Side-chain requirements of a nanobody against a type 12 methyltransferase

The site considered on methyltransferase type 12 from Hymenobacteraceae posed a problem of mixed chemistry. Its strands and loops carried many carboxylates, which are costly to remove from water, beside aliphatic and aromatic side chains that favor burial. A binder had to accommodate both.

Target sequence: MTSSSATSDPLGRALTAYLRGDKSATLTVHTNVSEDEPLPASYFFRSLWEMPDLERRALEECQGRVLDLGAGAGAHALELQNRGFSVRALDVSAGAVQVMHERGVREVAHHNLFDIPATGEQFDTILMLMNGLGLVGTLEGLARFLKHARGFLAPGGQILATSSDVAYLYEDEEGALLIDLNGPYYGEIEYAMTYEGEMGTPFQWLFVEASILQDYAEEAGYELEIVAEDEQQQYLARLTLSAGAHDVNQ

Starting nanobody: EVQLLESGGGEVQPGGSLRLSCAASRPTFRKYTMSWYRQAPGKQREWVSTIFHTGDTLYAESVKGRFTISRDNAKNTLYLQMSSLRAEDTAVYYCARGNEWIWSVKDDKLVSVWGQGTLVTVKP

Here is the predicted structure of the unmutated complex.
Amino acid sequence: MTSSSATSDPLGRALTAYLRGDKSATLTVHTNVSEDEPLPASYFFRSLWEMPDLERRALEECQGRVLDLGAGAGAHALELQNRGFSVRALDVSAGAVQVMHERGVREVAHHNLFDIPATGEQFDTILMLMNGLGLVGTLEGLARFLKHARGFLAPGGQILATSSDVAYLYEDEEGALLIDLNGPYYGEIEYAMTYEGEMGTPFQWLFVEASILQDYAEEAGYELEIVAEDEQQQYLARLTLSAGAHDVNQ
Amino acid sequence: EVQLLESGGGEVQPGGSLRLSCAASRPTFRKYTMSWYRQAPGKQREWVSTIFHTGDTLYAESVKGRFTISRDNAKNTLYLQMSSLRAEDTAVYYCARGNEWIWSVKDDKLVSVWGQGTLVTVKP
């Protein structure tokens, strides 16, 4: 079937199936650096106590009006709403957007993060969880996003994002790192998802080590704080605009 | 396809010790977070211990101080050294390989590969 209504959205289909009662709905994740991995749809419906410590910490650090980028099924957005926050949840999956709407997320938008309308609206916290910095795709995308975000980050606002250093994925059997220095940055991982035999369009997901994030943050006029790290080299970063905010306005 | 094969189970007296092993069939073992789970008759499977690719370890409160998880990356083998065993430790013990990208020690639905299990019986 090849129609506009058949645009592949394996994530949205899996989330929808879960919401409709198929609690075993599971995606397969394909990458260029790993074996195929299962991704149960239930992961996107986690309650607060089921969330990893980094995500719970990020929710504790939220302030003011929140923009949740790559919000999935809305687990974080719903928790923030329950705490009294004003939250806008954004995702590129039409199915995810519909699932969030049905679950009671009050403000849901179907947008690419680079196409957020220039309405003048500003947010006190921009949230990018579940290795959500990956939404930017590449290091070039990271630079674009940090510049773009200045347009909707409120004075004194913050970006709270998770990412990881994935260099260990390039170890051989002897423990030596086999990274192609002539290729793209090793953290620019090619992903695809399959649900019930239907593969979606491949996309890039960025995993960026903290030192590289520091370099990009400084170049874009942000200060970086690593709020927390976990046992798997994932971290929660806070990015805030530097004291020289006047340069940003030019 | 990677396979996980547990060994070292058996019958033991209270206060005794056992060492469980889990051999992985693929040489890329070192990249993965590895865990032990257990399931007592008639109960839900429960998490026991995790060792990350970094070498860091975590333990369920019920086994902390009595069990030690370790790995030998050169041999593609995961271990669980169990000591001061109690009757409530009786269970089938499962070796588990975690998801490379998304993990939770508390959510066994994110386990990518399960072993077949090895039975540990601690006499009452």

All structures and changes in binding were computed, and none was checked by measurement. Residues were numbered sequentially along each chain, without an antibody numbering scheme. Each mutant of the binder was made from, and compared with, the best design up to that point, termed the reference.

1. The Y32F mutant, altered in CDR1, was predicted to bind less tightly than the reference. The tyrosine had only grazed target E35 and E37, and the mutant could not be placed reliably. Such slight contact explained little, although a hydroxyl may have suited these carboxylates better than a bare ring.

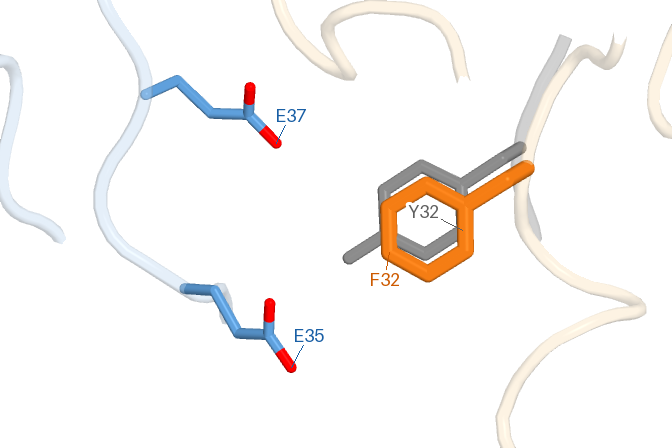
Y32F beside target E35 and E37, with the old side chain gray, the new one orange and target residues blue. Throughout, dashed lines are the polar contacts of just the one model drawn; the text follows the consensus of the predictions, so the two can differ.

2. The binder bearing H53F in CDR2 was predicted to engage the target far less tightly. Histidine had rested against target Y168, whereas phenylalanine gave no dependable binding geometry. An aromatic ring alone was apparently insufficient, suggesting a need for the smaller size or polar nitrogens of imidazole.

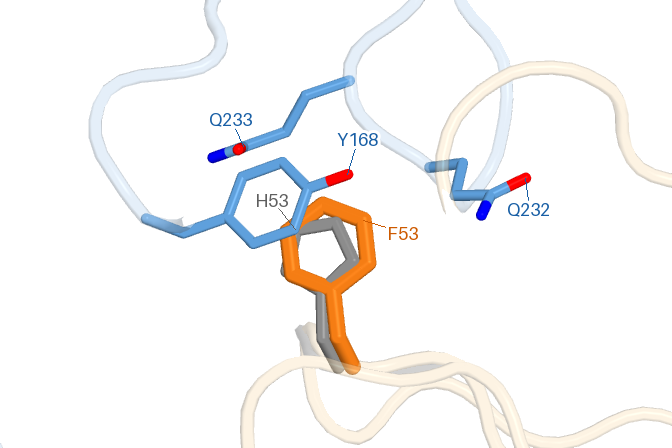
H53F laid onto the earlier pose, with target Y168, Q232 and Q233.

3. When T33H was introduced into CDR1, computed binding was greatly weakened. Threonine had formed a hydrogen bond with target Q232, and no convincing complex emerged with histidine. The larger ring may have crowded this position.

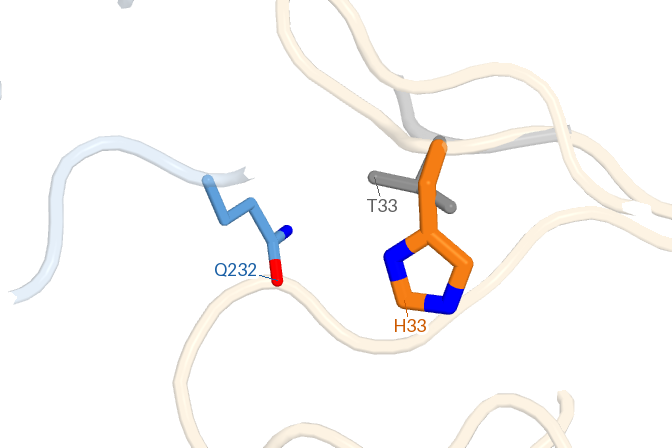
T33H laid onto the earlier pose, with target Q232.

4. The N99D mutant, altered in CDR3, had a far lower predicted affinity. Asparagine had hydrogen-bonded to the backbone of target P38, and the mutant's placement was uncertain. Aspartate has a similar shape but no donor group, so it probably forfeited that bond while bringing negative charge near target E37.

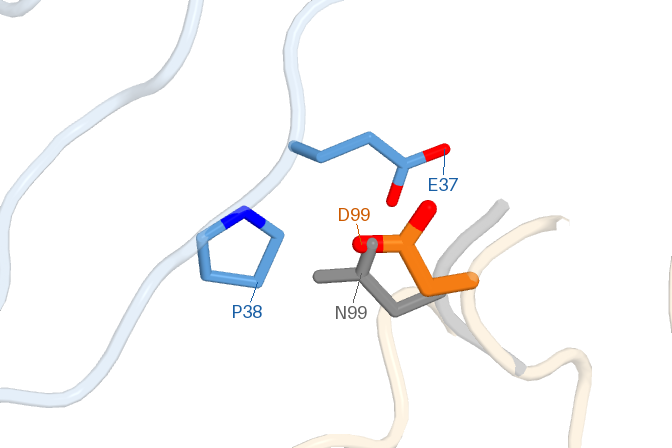
N99D laid onto the earlier pose, with target E37 and P38.

5. The binder bearing S112D in CDR3 was expected to hold the target much less tightly. Serine had hydrogen-bonded to target E37 and lain against P38. No reliable arrangement was found for aspartate, plausibly because its carboxylate repelled that of E37.

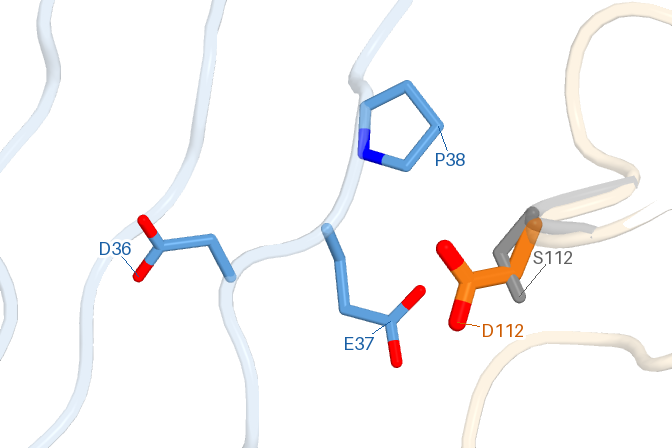
S112D laid onto the earlier pose, with target D36, E37 and P38.

6. When N99K was introduced, predicted binding fell sharply. The hydrogen bond to the target's P38 backbone gave way to a poorly defined complex. Positive charge thus served no better than negative, which suggested that the reach and geometry of the short amide mattered.

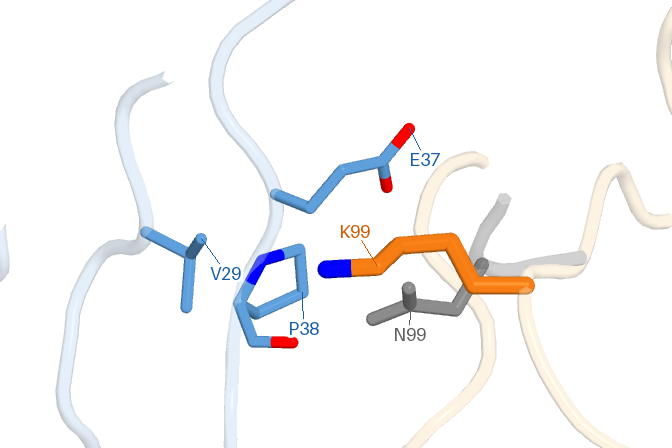
N99K laid onto the earlier pose, with target V29, E37 and P38.

7. The P27N mutant, altered in CDR1, was computed to bind less tightly. Proline had lain against target E173, while the contacts of asparagine could not be assigned with confidence. Because proline restricts the backbone, its removal may have loosened the loop.

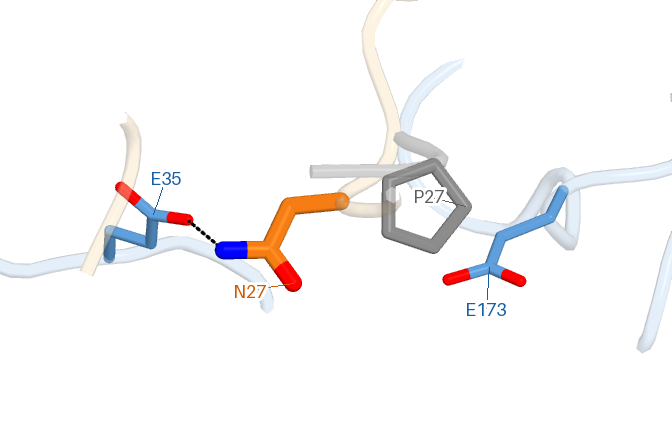
P27N with target E35 and E173.

8. The binder bearing W103Y in CDR3 was predicted to engage the target more tightly and became the reference. Tryptophan had touched only target Q232. Tyrosine kept that contact, reached target P52 and D230, and hydrogen-bonded to E231. A narrower ring with a polar tip appeared to suit this largely polar patch.

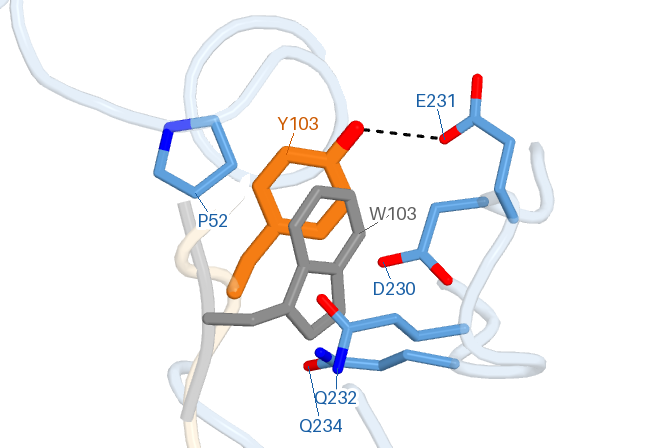
W103Y with target P52, D230, E231 and Q232.

9. When F52T was introduced into CDR2, modelled binding was weakened. Phenylalanine had covered target E231 and Q232, which threonine scarcely reached, and binder Y103 also lost contact with target P52. Gains between binder T33 and target Q232, and between binder E100 and target E37, apparently did not offset the lost ring surface.

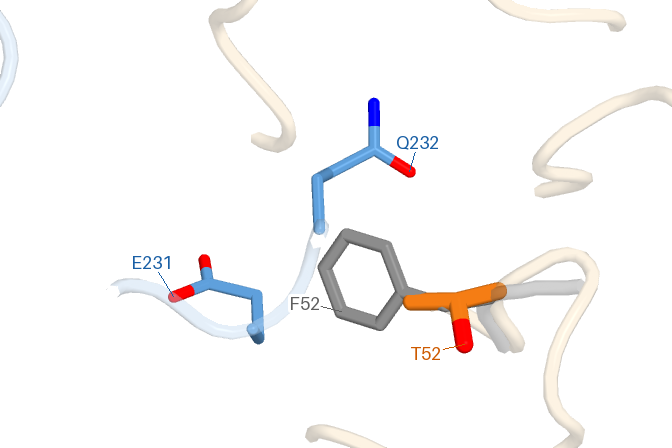
F52T with target E231 and Q232.

10. The K31N mutant, altered in CDR1, was predicted to bind far less tightly. Lysine had lain along target L169 and hydrogen-bonded to the backbone of L169 and E171. Asparagine yielded no trustworthy complex and was probably too short to make those bonds.

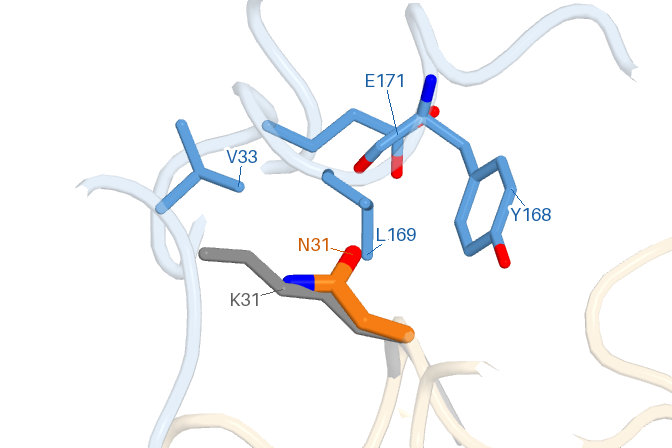
K31N laid onto the earlier pose, with target Y168, L169 and E171.

11. The binder bearing R97M in CDR3 was computed to engage the target much more weakly. Arginine had formed salt bridges with target E35 and E37, and the mutant's orientation was unresolved. Methionine retained a long chain but no charge, implicating the loss of those ion pairs.

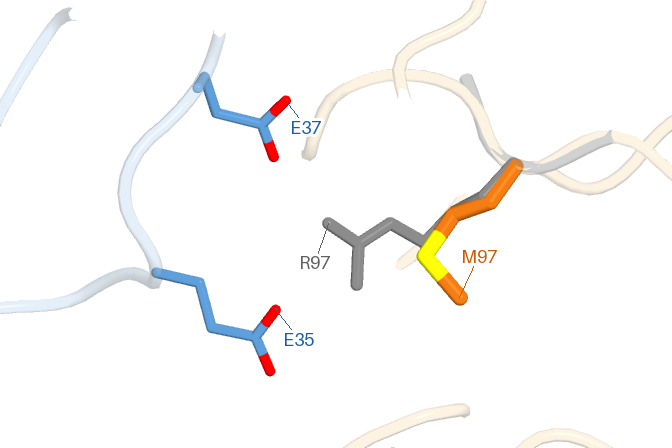
R97M laid onto the earlier pose, with target E35 and E37.

12. When S112Y was introduced, predicted binding was essentially unchanged, and serine was retained. Tyrosine gave up the hydrogen bond to target E37 but lay against P40 as well as P38, while binder R30 gained contact with target E171. The bond thus seemed replaceable, pointing to charge as the difficulty with S112D.

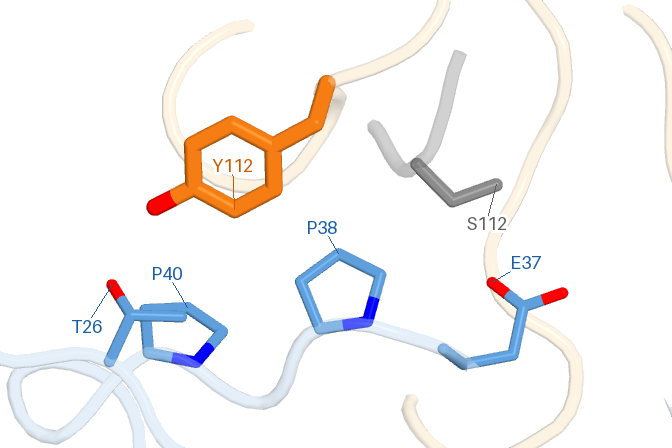
S112Y with target E37, P38 and P40.

13. The N99V mutant had a far lower computed affinity. Like asparagine, valine touched target E37 and P38, but it lacked the hydrogen bond to the P38 backbone. Binder W101 also lost its contact with target V33 and its bond to S34, although binder R30 gained a salt bridge with target E171. Together with N99D and N99K, this implied a need for a precisely placed neutral donor.

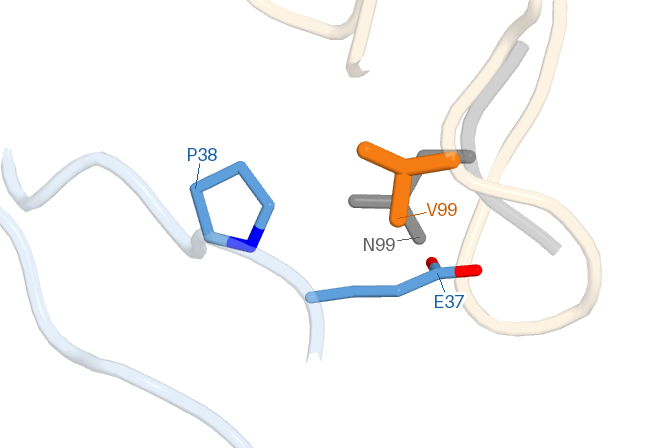
N99V with target E37 and P38.

14. The binder bearing L58K in CDR2 was predicted to hold the target more tightly, and the replacement was carried forward with W103Y. Lysine preserved leucine's contact with target E231 and added a salt bridge to it, the likely source of the gain. Binder R26 also paired with target E35, and binder R30 touched target E171.

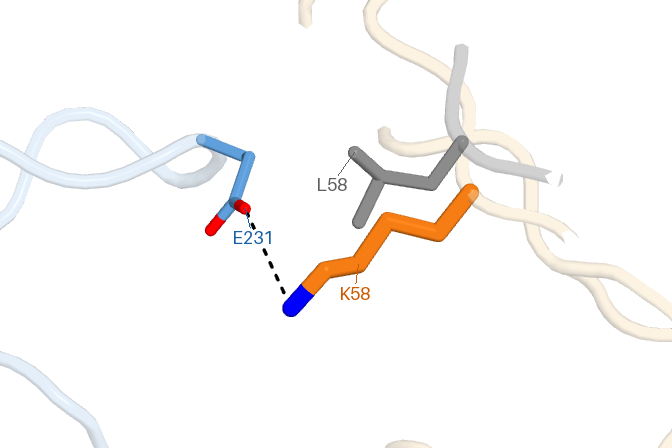
L58K with target E231.

15. When R97Y was introduced, computed binding was greatly weakened. In place of the salt bridges to target E35 and E37, no credible interface was obtained. Neither tyrosine nor methionine had substituted for arginine, consistent with a need for positive charge.

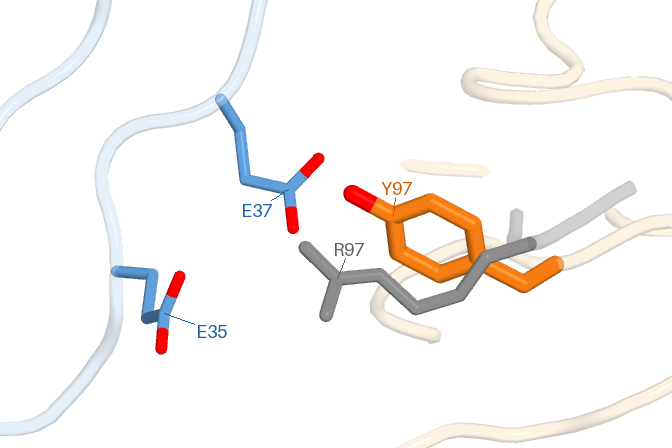
R97Y laid onto the earlier pose, with target E35 and E37.

16. The K58T mutant was expected to bind less tightly. Lysine had both touched and ion-paired with target E231, whereas threonine made no persistent target contact, presumably being too short. A new hydrogen bond from binder R30 to the target's D172 backbone did not compensate.

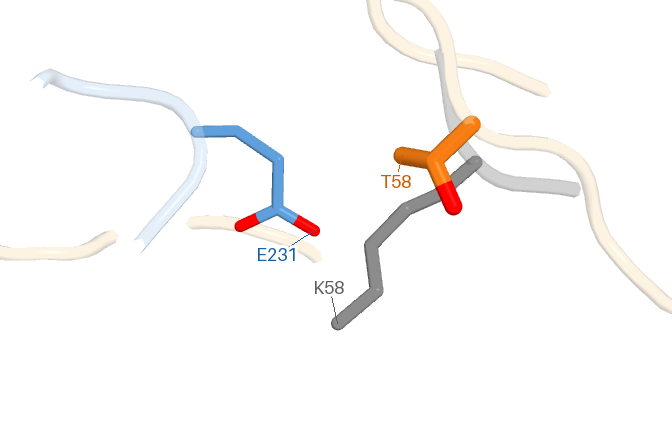
K58T with target E231.

17. The binder bearing E100L in CDR3 was predicted to engage the target more tightly and became the reference. Glutamate had touched target E37, Y168 and L169 and hydrogen-bonded to Y168. Leucine lay against E37 and L169 and bonded to E37 through its own backbone, probably relieving charge repulsion while offering L169 a nonpolar partner. Elsewhere, binder Y32 and H53 gained hydrogen bonds to target E37 and Q233, respectively. Binder R30 exchanged simple contacts with target E171 and G175 for a salt bridge to E171, and binder W101 lost its bond to target S34.

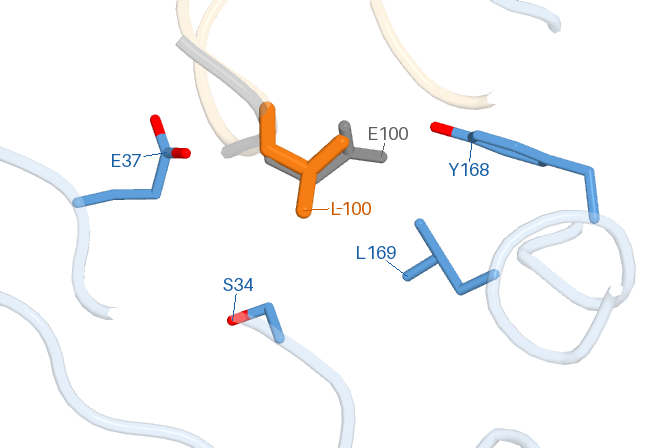
E100L with target S34, E37, Y168 and L169.

The best design of the series carried W103Y+L58K+E100L. Its interface was modelled with confidence, and it was predicted to bind far more tightly than the starting nanobody.

Final sequence: EVQLLESGGGEVQPGGSLRLSCAASRPTFRKYTMSWYRQAPGKQREWVSTIFHTGDTKYAESVKGRFTISRDNAKNTLYLQMSSLRAEDTAVYYCARGNLWIYSVKDDKLVSVWGQGTLVTVKP

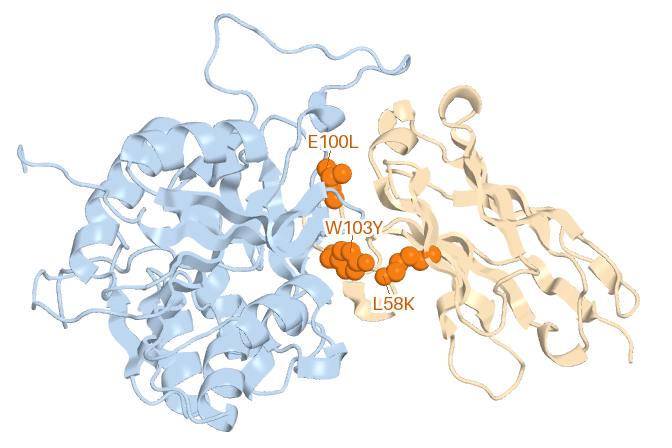
The whole final complex, with the target pale blue, the binder pale orange and side chains that differ from the start as orange spheres.

Overall, the predictions favored long, positively charged binder side chains at specific sites: R97 against target E35 and E37, K58 against target E231, and K31 at the target's L169 backbone. They also favored a neutral amide at binder position 99, proline at 27, leucine at 100, phenylalanine at 52, and polar rings in Y32, H53 and Y103. Binder W101 lay across a broad patch that included target V33, L169, Y191 and F207, but it was never varied, so its contribution was inferred from structure alone. Binder position 112 accepted serine or tyrosine. The predictions disfavored carboxylates near target E37 (binder positions 99, 100 and 112), loss of charge at binder position 97, shorter side chains at 31, 52 and 58, a bulky histidine at 33, and every tested departure from asparagine at 99, even to a positive residue.